Client: The target is a PaaI family thioesterase from Campylobacterales, and the binder is a 74-residue minibinder.
Target sequence: MERETETVTLAEEDTHHLEETLHTHLQIQRNHSYEILTLENGHARVRMQTKLSEQIDESAYIYEASLFSCANFCAVASVNEKDSHLISARIDFLDPVRVEDESVLFEATATTTSSGKKHIDVVGTVRGIVVFESSFVTIKLDNRSLLKED
Starting binder sequence: PSLEIIMLEIKIKELKKKIKEVETLIDIVVDMKNRDPKNEKKYLRILNKLDDIEWSLKWDLFKAKTRLARARAQ

This is the structural model for those sequences.
């Protein structure tokens, strides 16, 4: 019996973490198994497991692009808008990450600029130590055909 | 405190000052846009450039703060 055709609308308050859901990049989350720990308007925390498949050859270190991939996902999740696209990024890899570090925690904080773009700061930590930092710019591409052209 | 910490604290202070100056300019241009809507497109273009400058400064500040925290923990 479906019920509750009203009154259960918790609209705009997001008073329950369980009701905040990801609206974009769902296939990216699924394909990478990123674990969302917090998802609020303008803020996200995402855990990336270190995987042996992303280890650089016989070194113990994780391929740095894997860190960027999760940081970018965390950034777009913090904005959580359909048609959101990355247009610029700045990144520092502060310390190498190893498989035995087990996971990296990414935390994103997003703001909207006066021109309407989103700026998102993302930090990645291992056991509280910052190993990765970045800042992203995203825009919302509307339904107009933004054709790729050179 | 170490020399590195002192230099980072100075850089952070300077970056915060520059960011405040850019934010003041942004507020001025927003006010100009509100007073002169027939030129809205021009003002939005200026705001986009100021936002890019602010982003670069805030990125530098973000990095400096991270390095300061790491230096203090060592």
């Amino acid at each position: 019996m479906e019920r509750e055709t009203e009154t259960v609308t918790l609209a705009e308050e997001d008073t329950h973490h369980l009701e905040e859901t990801l609206h974009t990049h769902l296939q990216i989350q699924r394909n990478h198994s990123y674990e969302i720990l917090t998802l609020e308007n303008g803020h996200a925390r995402v855990r990336m497991q270190t995987k042996l498949s992303e280890q650089i050859d016989e070194s113990a270190y994780i391929y740095e692009a894997s860190l960027f991939s999760c940081a970018n996902f965390c950034a777009v999740a913090s904005v959580n808008e359909k048609d959101s696209h990355l247009i610029s990024a700045r990144i520092d890899f502060l310390d190498p990450v190893r498989v035995e570090d087990e996971s990296v925690l990414f935390e994103a904080t997003a703001t909207t600029t006066s021109s309407g773009k989103k700026h998102i700061d993302v930090v990645g930590t291992v056991r509280g130590i910052v190993v990765f930092e970045s800042s992203f710019v995203t825009i919302k591409l509307d339904n107009r055909s933004l054709l790729k052209e050179d | 405190p170490s020399l590195e910490i002192i230099m980072l604290e100075i850089k952070i202070k300077e970056l915060k000052k520059k960011i405040k100056e850019v934010e003041t300019l942004i507020d001025i241009v927003v006010d100009m846009k509100n007073r002169d809507p027939k030129n809205e497109k021009k003002y939005l273009r200026i705001l986009n450039k100021l936002d890019d400058i602010e982003w670069s400064l805030k990125w530098d500040l973000f990095k400096a703060k991270t390095r300061l925290a790491r230096a203090r923990a060592q």
Structures and outcomes alike are computed: a structure prediction model, not a laboratory assay, stands behind every verdict here.

Client: The first variant is Ser56Asp + Lys63Ile, both on the binder's second helix. Ser56 makes only slight contact with the target's Arg90, while Lys63 lies against the target's Glu133. Which better describes it: a stronger binder than the baseline, or a weaker one?

Consultant: Neither; it is predicted to bind about equally, so the baseline keeps Ser56 and Lys63. Asp56 forms a salt bridge with Arg90, and Ile63 packs against Asp92 and Glu133. Possibly the new charge pair is offset by losing a positive charge beside two acids, but the mutations are not tested separately here.

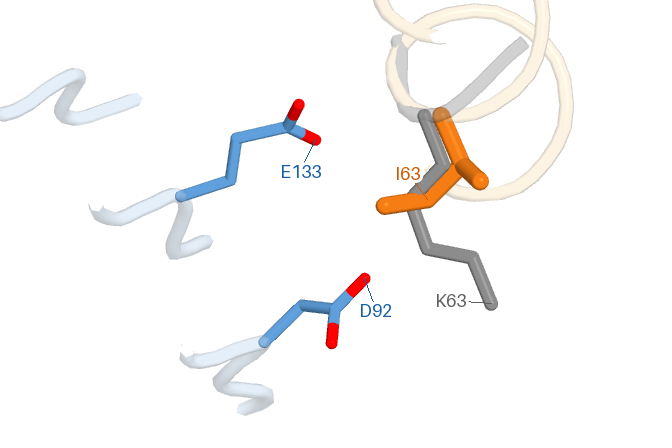
Close-up of Lys63Ile, with the old side chain gray, the new one orange, and the target's Asp92 and Glu133 blue. These views use one predicted model apiece and draw its polar contacts as dashes; the text goes by what most predictions agree on, which may be fewer bonds.

Client: Next is Ser56Tyr alone, putting a large aromatic ring where the small serine only grazes the target's Arg90. Is it likely to hurt the interaction with the target?

Consultant: Yes, the prediction is that it hurts, and Ser56 stays. The model cannot place Tyr56 with confidence, so there are no contacts to explain the loss. The ring's bulk may be hard to accommodate, but that is only an inference.

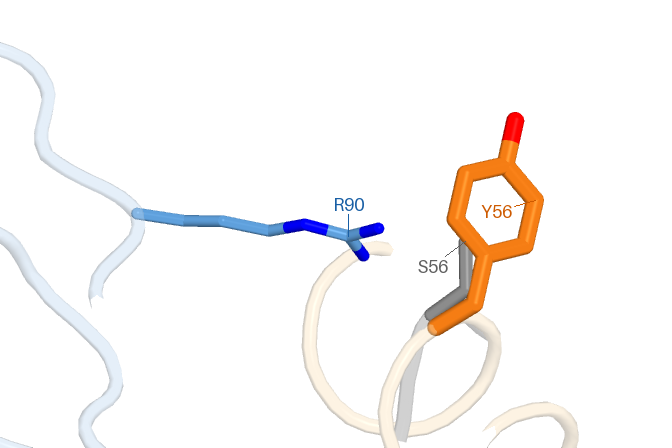
Close-up of Ser56Tyr beside the target's Arg90.

Client: Asp51Glu keeps the negative charge and lengthens the side chain. Asp51 hydrogen-bonds to the target's Thr113 and Ser115, packs on Thr113, and also hydrogen-bonds to the backbone of Ser114 and Ser115. Is this variant worth pursuing for binding?

Consultant: Yes, it is predicted to bind better, and Glu51 enters the baseline. Every one of those hydrogen bonds remains, and the side chain now packs on Ser115 as well as Thr113. The likely benefit is extra reach with no loss of charge or polarity.

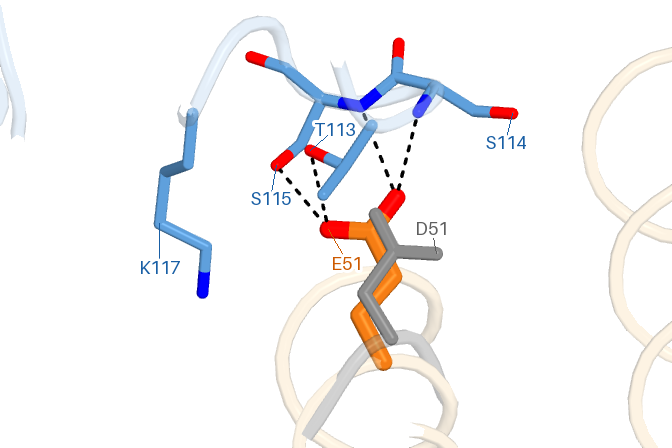
Close-up of Asp51Glu with the target's Thr113, Ser114, Ser115 and Lys117.

Client: Ser56Asp returns, this time joined to Phe62Arg. Ser56 still barely meets Arg90, and Phe62 packs on the target's Asp121 and Glu133. How does predicted affinity change?

Consultant: Predicted affinity rises, and both mutations are carried forward. Asp56 pairs with Arg90 in a salt bridge. Arg62 forms salt bridges with Asp121 and Glu133, still packs on both, and hydrogen-bonds to the backbone of Val122 and Ser134. Nearby, the binder's Thr66 shifts its packing from Val130 to Leu94. A positive side chain plausibly suits this acidic patch better than a phenyl ring, though the pair shares the credit.

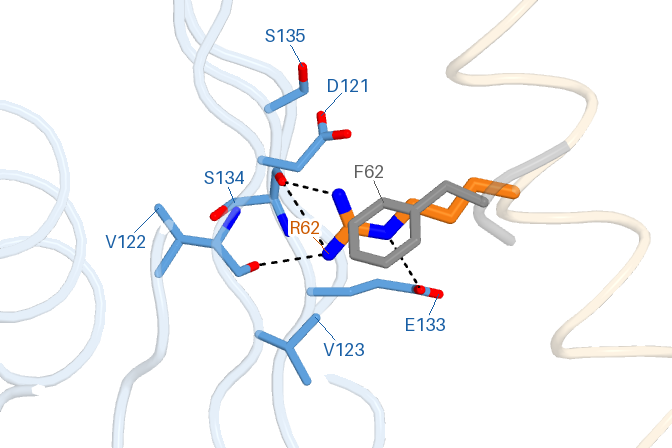
Close-up of Phe62Arg with the target's Asp121, Val122, Val123, Glu133, Ser134 and Ser135.

Client: Asn48Ser shortens a polar side chain near the start of the second helix's contact surface. Asn48 hydrogen-bonds to the target's Lys117. Choose one label: beneficial, detrimental or neutral.

Consultant: Beneficial, by prediction, so Ser48 joins the baseline. The serine side chain still hydrogen-bonds to Lys117, and the backbone at position 48 now does so too. The binder's Leu44 stops packing on Ser115, apparently at little cost. A smaller side chain may simply leave room for that second hydrogen bond.

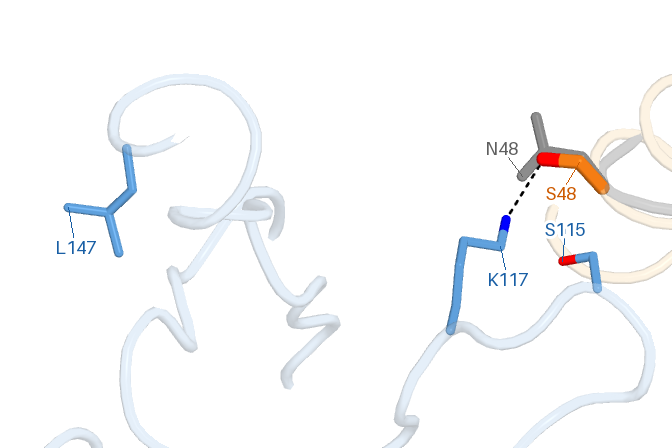
Close-up of Asn48Ser with the target's Ser115, Lys117 and Leu147.

Client: Val30Asn + Asp52Glu touches both helices. Val30, on the first helix, has a marginal contact with the target's Ser114; Asp52, on the second, holds a salt bridge with Lys117. What does the variant do to affinity for the target?

Consultant: It lowers it, according to the prediction, so Val30 and Asp52 remain. Asn30 gains a hydrogen bond to Ser114, but Glu52 has no lasting contact with the target, and Ser48's backbone hydrogen bond to Lys117 disappears. Losing the salt bridge is the likelier cause, although the two mutations come together.

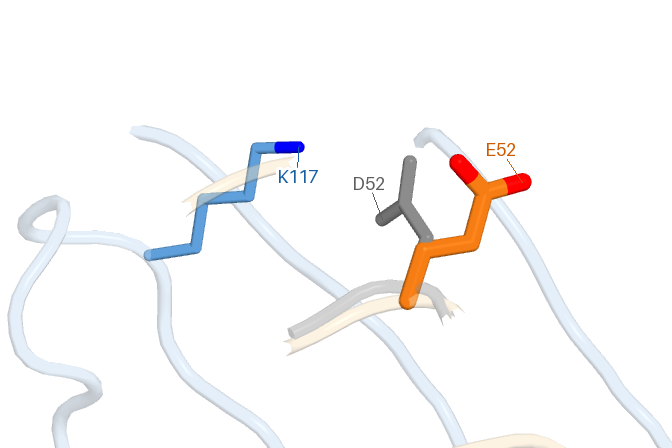
Close-up of Asp52Glu beside the target's Lys117.

Client: Leu25Glu + Lys63Arg is next. Leu25, on the first helix, has no lasting contact with the target, and Lys63 now packs on the target's Asp92. Is this a stronger binder than the baseline, or a weaker one?

Consultant: A stronger one, as predicted, and the baseline takes on Glu25 and Arg63. Arg63 still packs on Asp92 and adds a salt bridge to it, while the binder's Arg70 gains a hydrogen bond to the backbone of Leu94. Glu25 touches nothing on the target. The new charge pair is a reasonable explanation, but a contribution from Glu25 cannot be excluded.

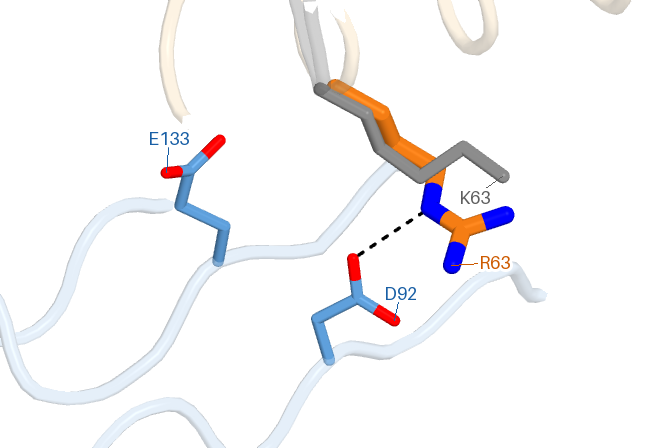
Close-up of Lys63Arg with the target's Asp92 and Glu133.

Client: Arg62Lys swaps one positive side chain for another. Arg62 has salt bridges to the target's Asp121 and Glu133, hydrogen bonds to the backbone of Val122 and Ser134, and packing on Glu133. Is the swap likely to hurt the interaction?

Consultant: No, the interaction is predicted to stay about the same, and Arg62 is retained. Lys62 keeps only the packing on Glu133. The contacts alone would suggest a loss, so they do not explain this result; perhaps having a positive charge near the acids matters more than the exact bonds drawn.

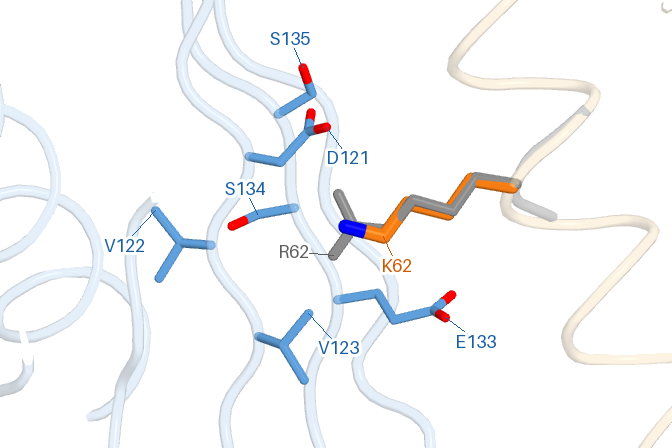
Close-up of Arg62Lys with the target's Asp121, Val122, Val123, Glu133, Ser134 and Ser135.

Client: Val30Pro + Arg45Ser alters two peripheral positions. Val30 just reaches the target's Ser114, and Arg45, on the second helix, just reaches Ser145. Is this variant worth pursuing for binding?

Consultant: No, it is predicted to bind worse, and the baseline stands. Neither new residue has a lasting contact. Further along, Arg62 and Thr66 lose packing on Glu133 and Leu94 respectively, and Arg70 loses its hydrogen bond to Leu94's backbone; Leu47 gains packing on Ser115. Proline is generally a poor fit within a helix, so Pro30 is a suspect, but the pair leaves that unproven.

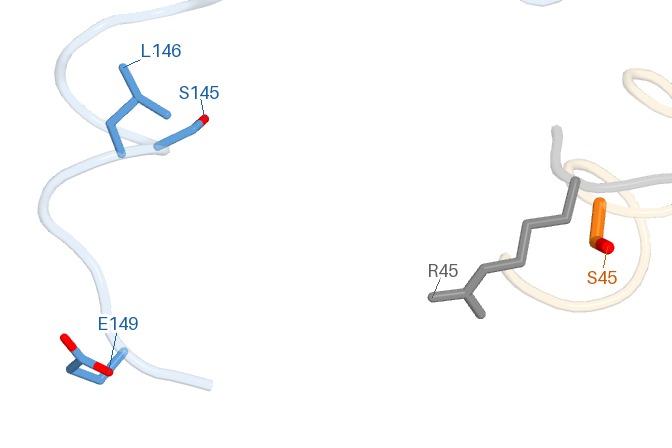
Close-up of Arg45Ser with the target's Ser145, Leu146 and Glu149.

Client: Glu51Asp + Trp55Phe changes two central residues. Glu51 hydrogen-bonds to the target's Thr113 and Ser115 and to the backbone of Ser114 and Ser115, and packs on all three. Trp55 packs on Ser88, Ala89, Arg90, His119, Ser135, Phe136 and Val137, with a hydrogen bond to Ser135. What happens to predicted affinity?

Consultant: Predicted affinity holds roughly steady, so Glu51 and Trp55 stay. Asp51 loses the hydrogen bond to Ser114's backbone and packs only on Thr113. Phe55 gives up Ser88, Ala89 and the hydrogen bond, yet still packs on the other five residues. That remaining aromatic packing may be enough, but a combined test could also hide opposing effects.

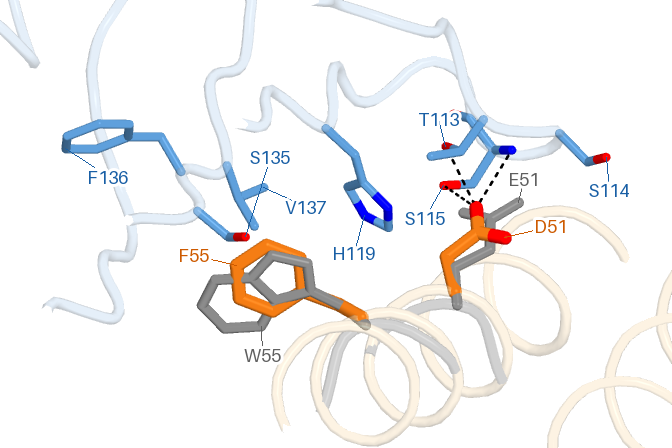
Close-up of Trp55Phe and Glu51Asp with the target's Thr113, Ser114, Ser115, His119, Ser135, Phe136 and Val137.

Client: Lys11Met replaces a charged residue on the first helix with a hydrophobic one. Lys11 has no lasting contact with the target. Beneficial, detrimental or neutral?

Consultant: Neutral, by prediction, and Lys11 remains. Met11 does not meet the target either, which fits the result. Thr66's packing on Leu94 and Arg70's hydrogen bond to that residue's backbone drop out of the model, with no clear effect on the verdict.

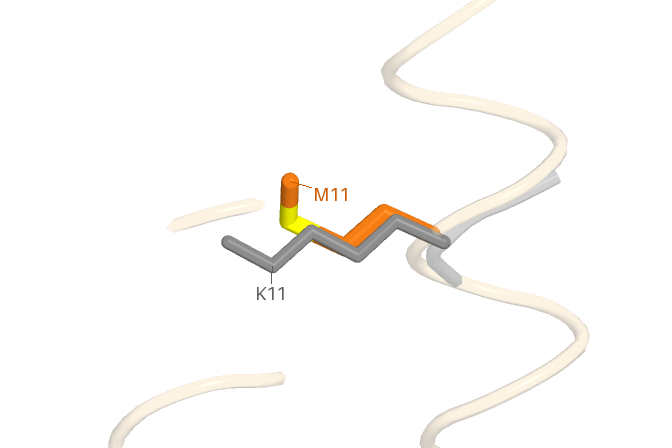
Close-up of Lys11Met, with no target residue close enough to be drawn.

Client: Ile26Phe + Thr66Ser enlarges one side chain and trims another. Ile26, on the first helix, only brushes the target's Ser114. Thr66, on the second, packs on Leu94 and Glu133 and hydrogen-bonds to Glu133. What does this do to affinity?

Consultant: It lowers it sharply, the model predicts, so Ile26 and Thr66 are kept. Neither Phe26 nor Ser66 is placed with confidence, so the contacts cannot explain the drop or say which mutation is responsible.

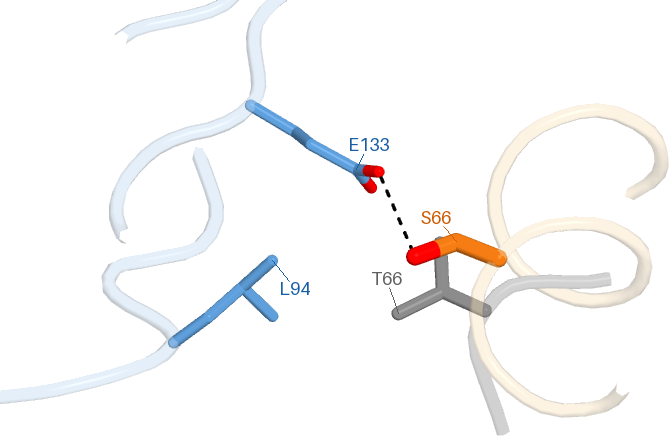
Close-up of Thr66Ser with the target's Leu94 and Glu133.

Client: Asp56Glu retains the charge on a longer side chain. Asp56 has a salt bridge with the target's Arg90. Is this variant a stronger binder than the baseline, or a weaker one?

Consultant: Neither; the two are predicted to bind about equally, and Asp56 stays. Glu56 makes the same salt bridge with Arg90, so either acid appears to serve here.

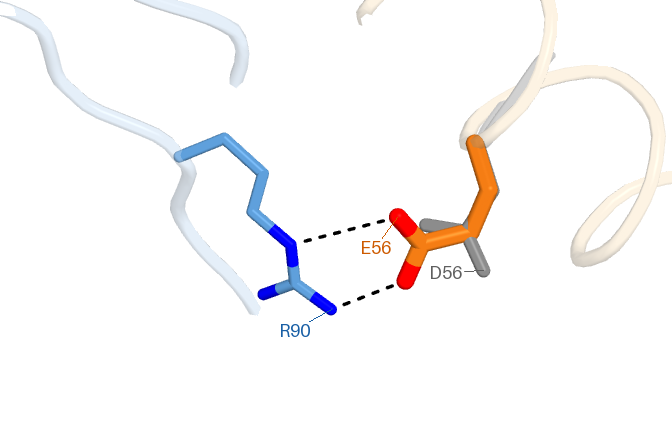
Close-up of Asp56Glu beside the target's Arg90.

Client: Arg45Gln removes a positive charge at the edge of the interface, where Arg45 has only a glancing contact with the target's Ser145. Is that likely to hurt the interaction?

Consultant: No, it is predicted to leave the interaction about the same, and Arg45 remains. Gln45 has the same glancing contact, so little seems to depend on the charge.

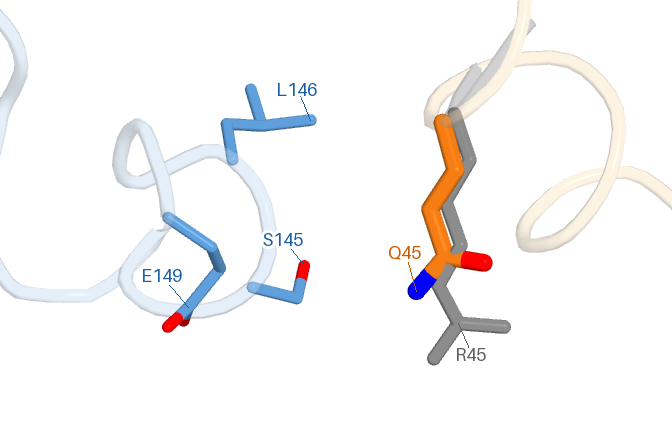
Close-up of Arg45Gln with the target's Ser145, Leu146 and Glu149.

Client: Asp56Trp exchanges the acid that pairs with the target's Arg90 for a large aromatic side chain. Is it worth pursuing for binding?

Consultant: No, it is predicted to bind far worse, and Asp56 stays. Trp56 packs broadly, on Ser88, Ala89, Arg90, Ser135, Phe136 and Val137, but the salt bridge is gone. Neighbors change too: Ser48 loses its backbone hydrogen bond to Lys117, and Glu51 exchanges its hydrogen bond to Thr113 for one to Ser114. The bulky ring probably disturbs contacts that were already working, in a region Trp55 already covers.

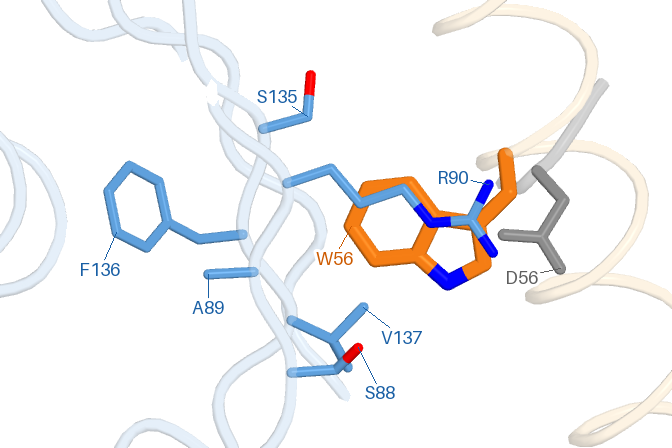
Close-up of Asp56Trp with the target's Ser88, Ala89, Arg90, Ser135, Phe136 and Val137.

Client: Arg45Asn puts a shorter polar residue at the position that grazes the target's Ser145. How does predicted affinity change?

Consultant: Predicted affinity holds about steady, so Arg45 is kept. Asn45 gains a hydrogen bond to the target's Asp150, while Arg70 loses its hydrogen bond to Leu94's backbone. One polar contact at the edge may be too little to matter.

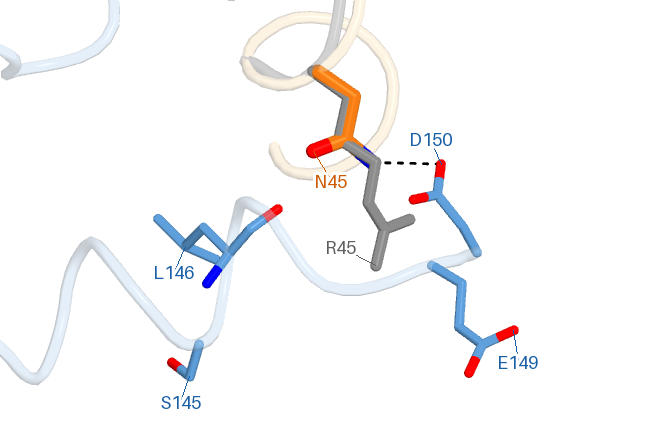
Close-up of Arg45Asn with the target's Ser145, Leu146, Glu149 and Asp150.

Client: Asp52Gln takes away the negative charge that forms a salt bridge with the target's Lys117. Beneficial, detrimental or neutral?

Consultant: Detrimental, by prediction, and Asp52 stays. Gln52 only skims Arg90, and Ser48's backbone hydrogen bond to Lys117 is lost as well; Leu44 gains packing on Ser115. Neutral glutamine cannot replace the salt bridge, which is the likely reason.

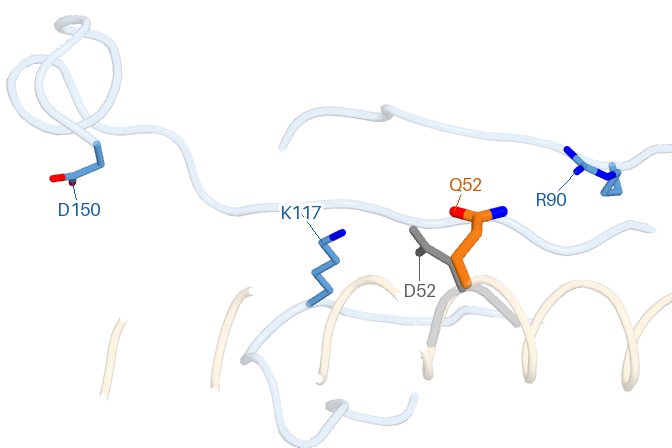
Close-up of Asp52Gln with the target's Arg90, Lys117 and Asp150.

Client: Which design is best overall?

Consultant: The baseline carrying Leu25Glu, Asn48Ser, Asp51Glu, Ser56Asp, Phe62Arg and Lys63Arg. It is predicted to be a far stronger binder than the starting design.
Final binder sequence: PSLEIIMLEIKIKELKKKIKEVETEIDIVVDMKNRDPKNEKKYLRILSKLEDIEWDLKWDLRRAKTRLARARAQ

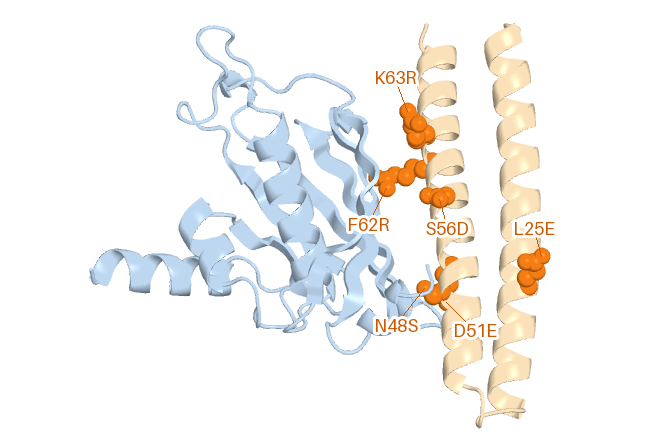
The whole final complex, with the target pale blue, the binder pale orange, and the side chains that differ from the start shown as orange spheres.

Client: What, then, does this target want from a binder?

Consultant: The predictions favor one helix whose charges mirror the target's. Toward Lys117, keep Asp52: both Glu and Gln come out worse there, though Glu was tested alongside another mutation. Small, polar Ser48 suits the same lysine. At 51, an acid that hydrogen-bonds around Thr113 to Ser115 is favored; Glu beats Asp when tested alone, but the reversal combined with Trp55Phe is neutral, so the margin is uncertain.

At 56, facing Arg90, choose Asp or Glu and avoid Tyr or Trp. At 55, a broad aromatic side chain fills the center, and Phe may suffice. Trp59 packs alongside it but is never varied, so its importance is untested.

Toward Asp92, Asp121 and Glu133, the predictions favor positive side chains: Arg or Lys at 62, and Arg at 63, though the gains there came in combinations. Thr66 and Arg70 complete this end with contacts to Glu133, Leu94 and Asp95. Keep Thr66 unless Ser is tested alone.

Position 45 tolerates Gln or Asn, and position 11 tolerates Met, so neither offers much leverage. On the first helix, be wary of Pro at 30 and Phe at 26, since both appear in weaker pairs. Above all, more contact is not automatically better: Trp56 touches more of the target than Asp56 and is still predicted to bind far worse.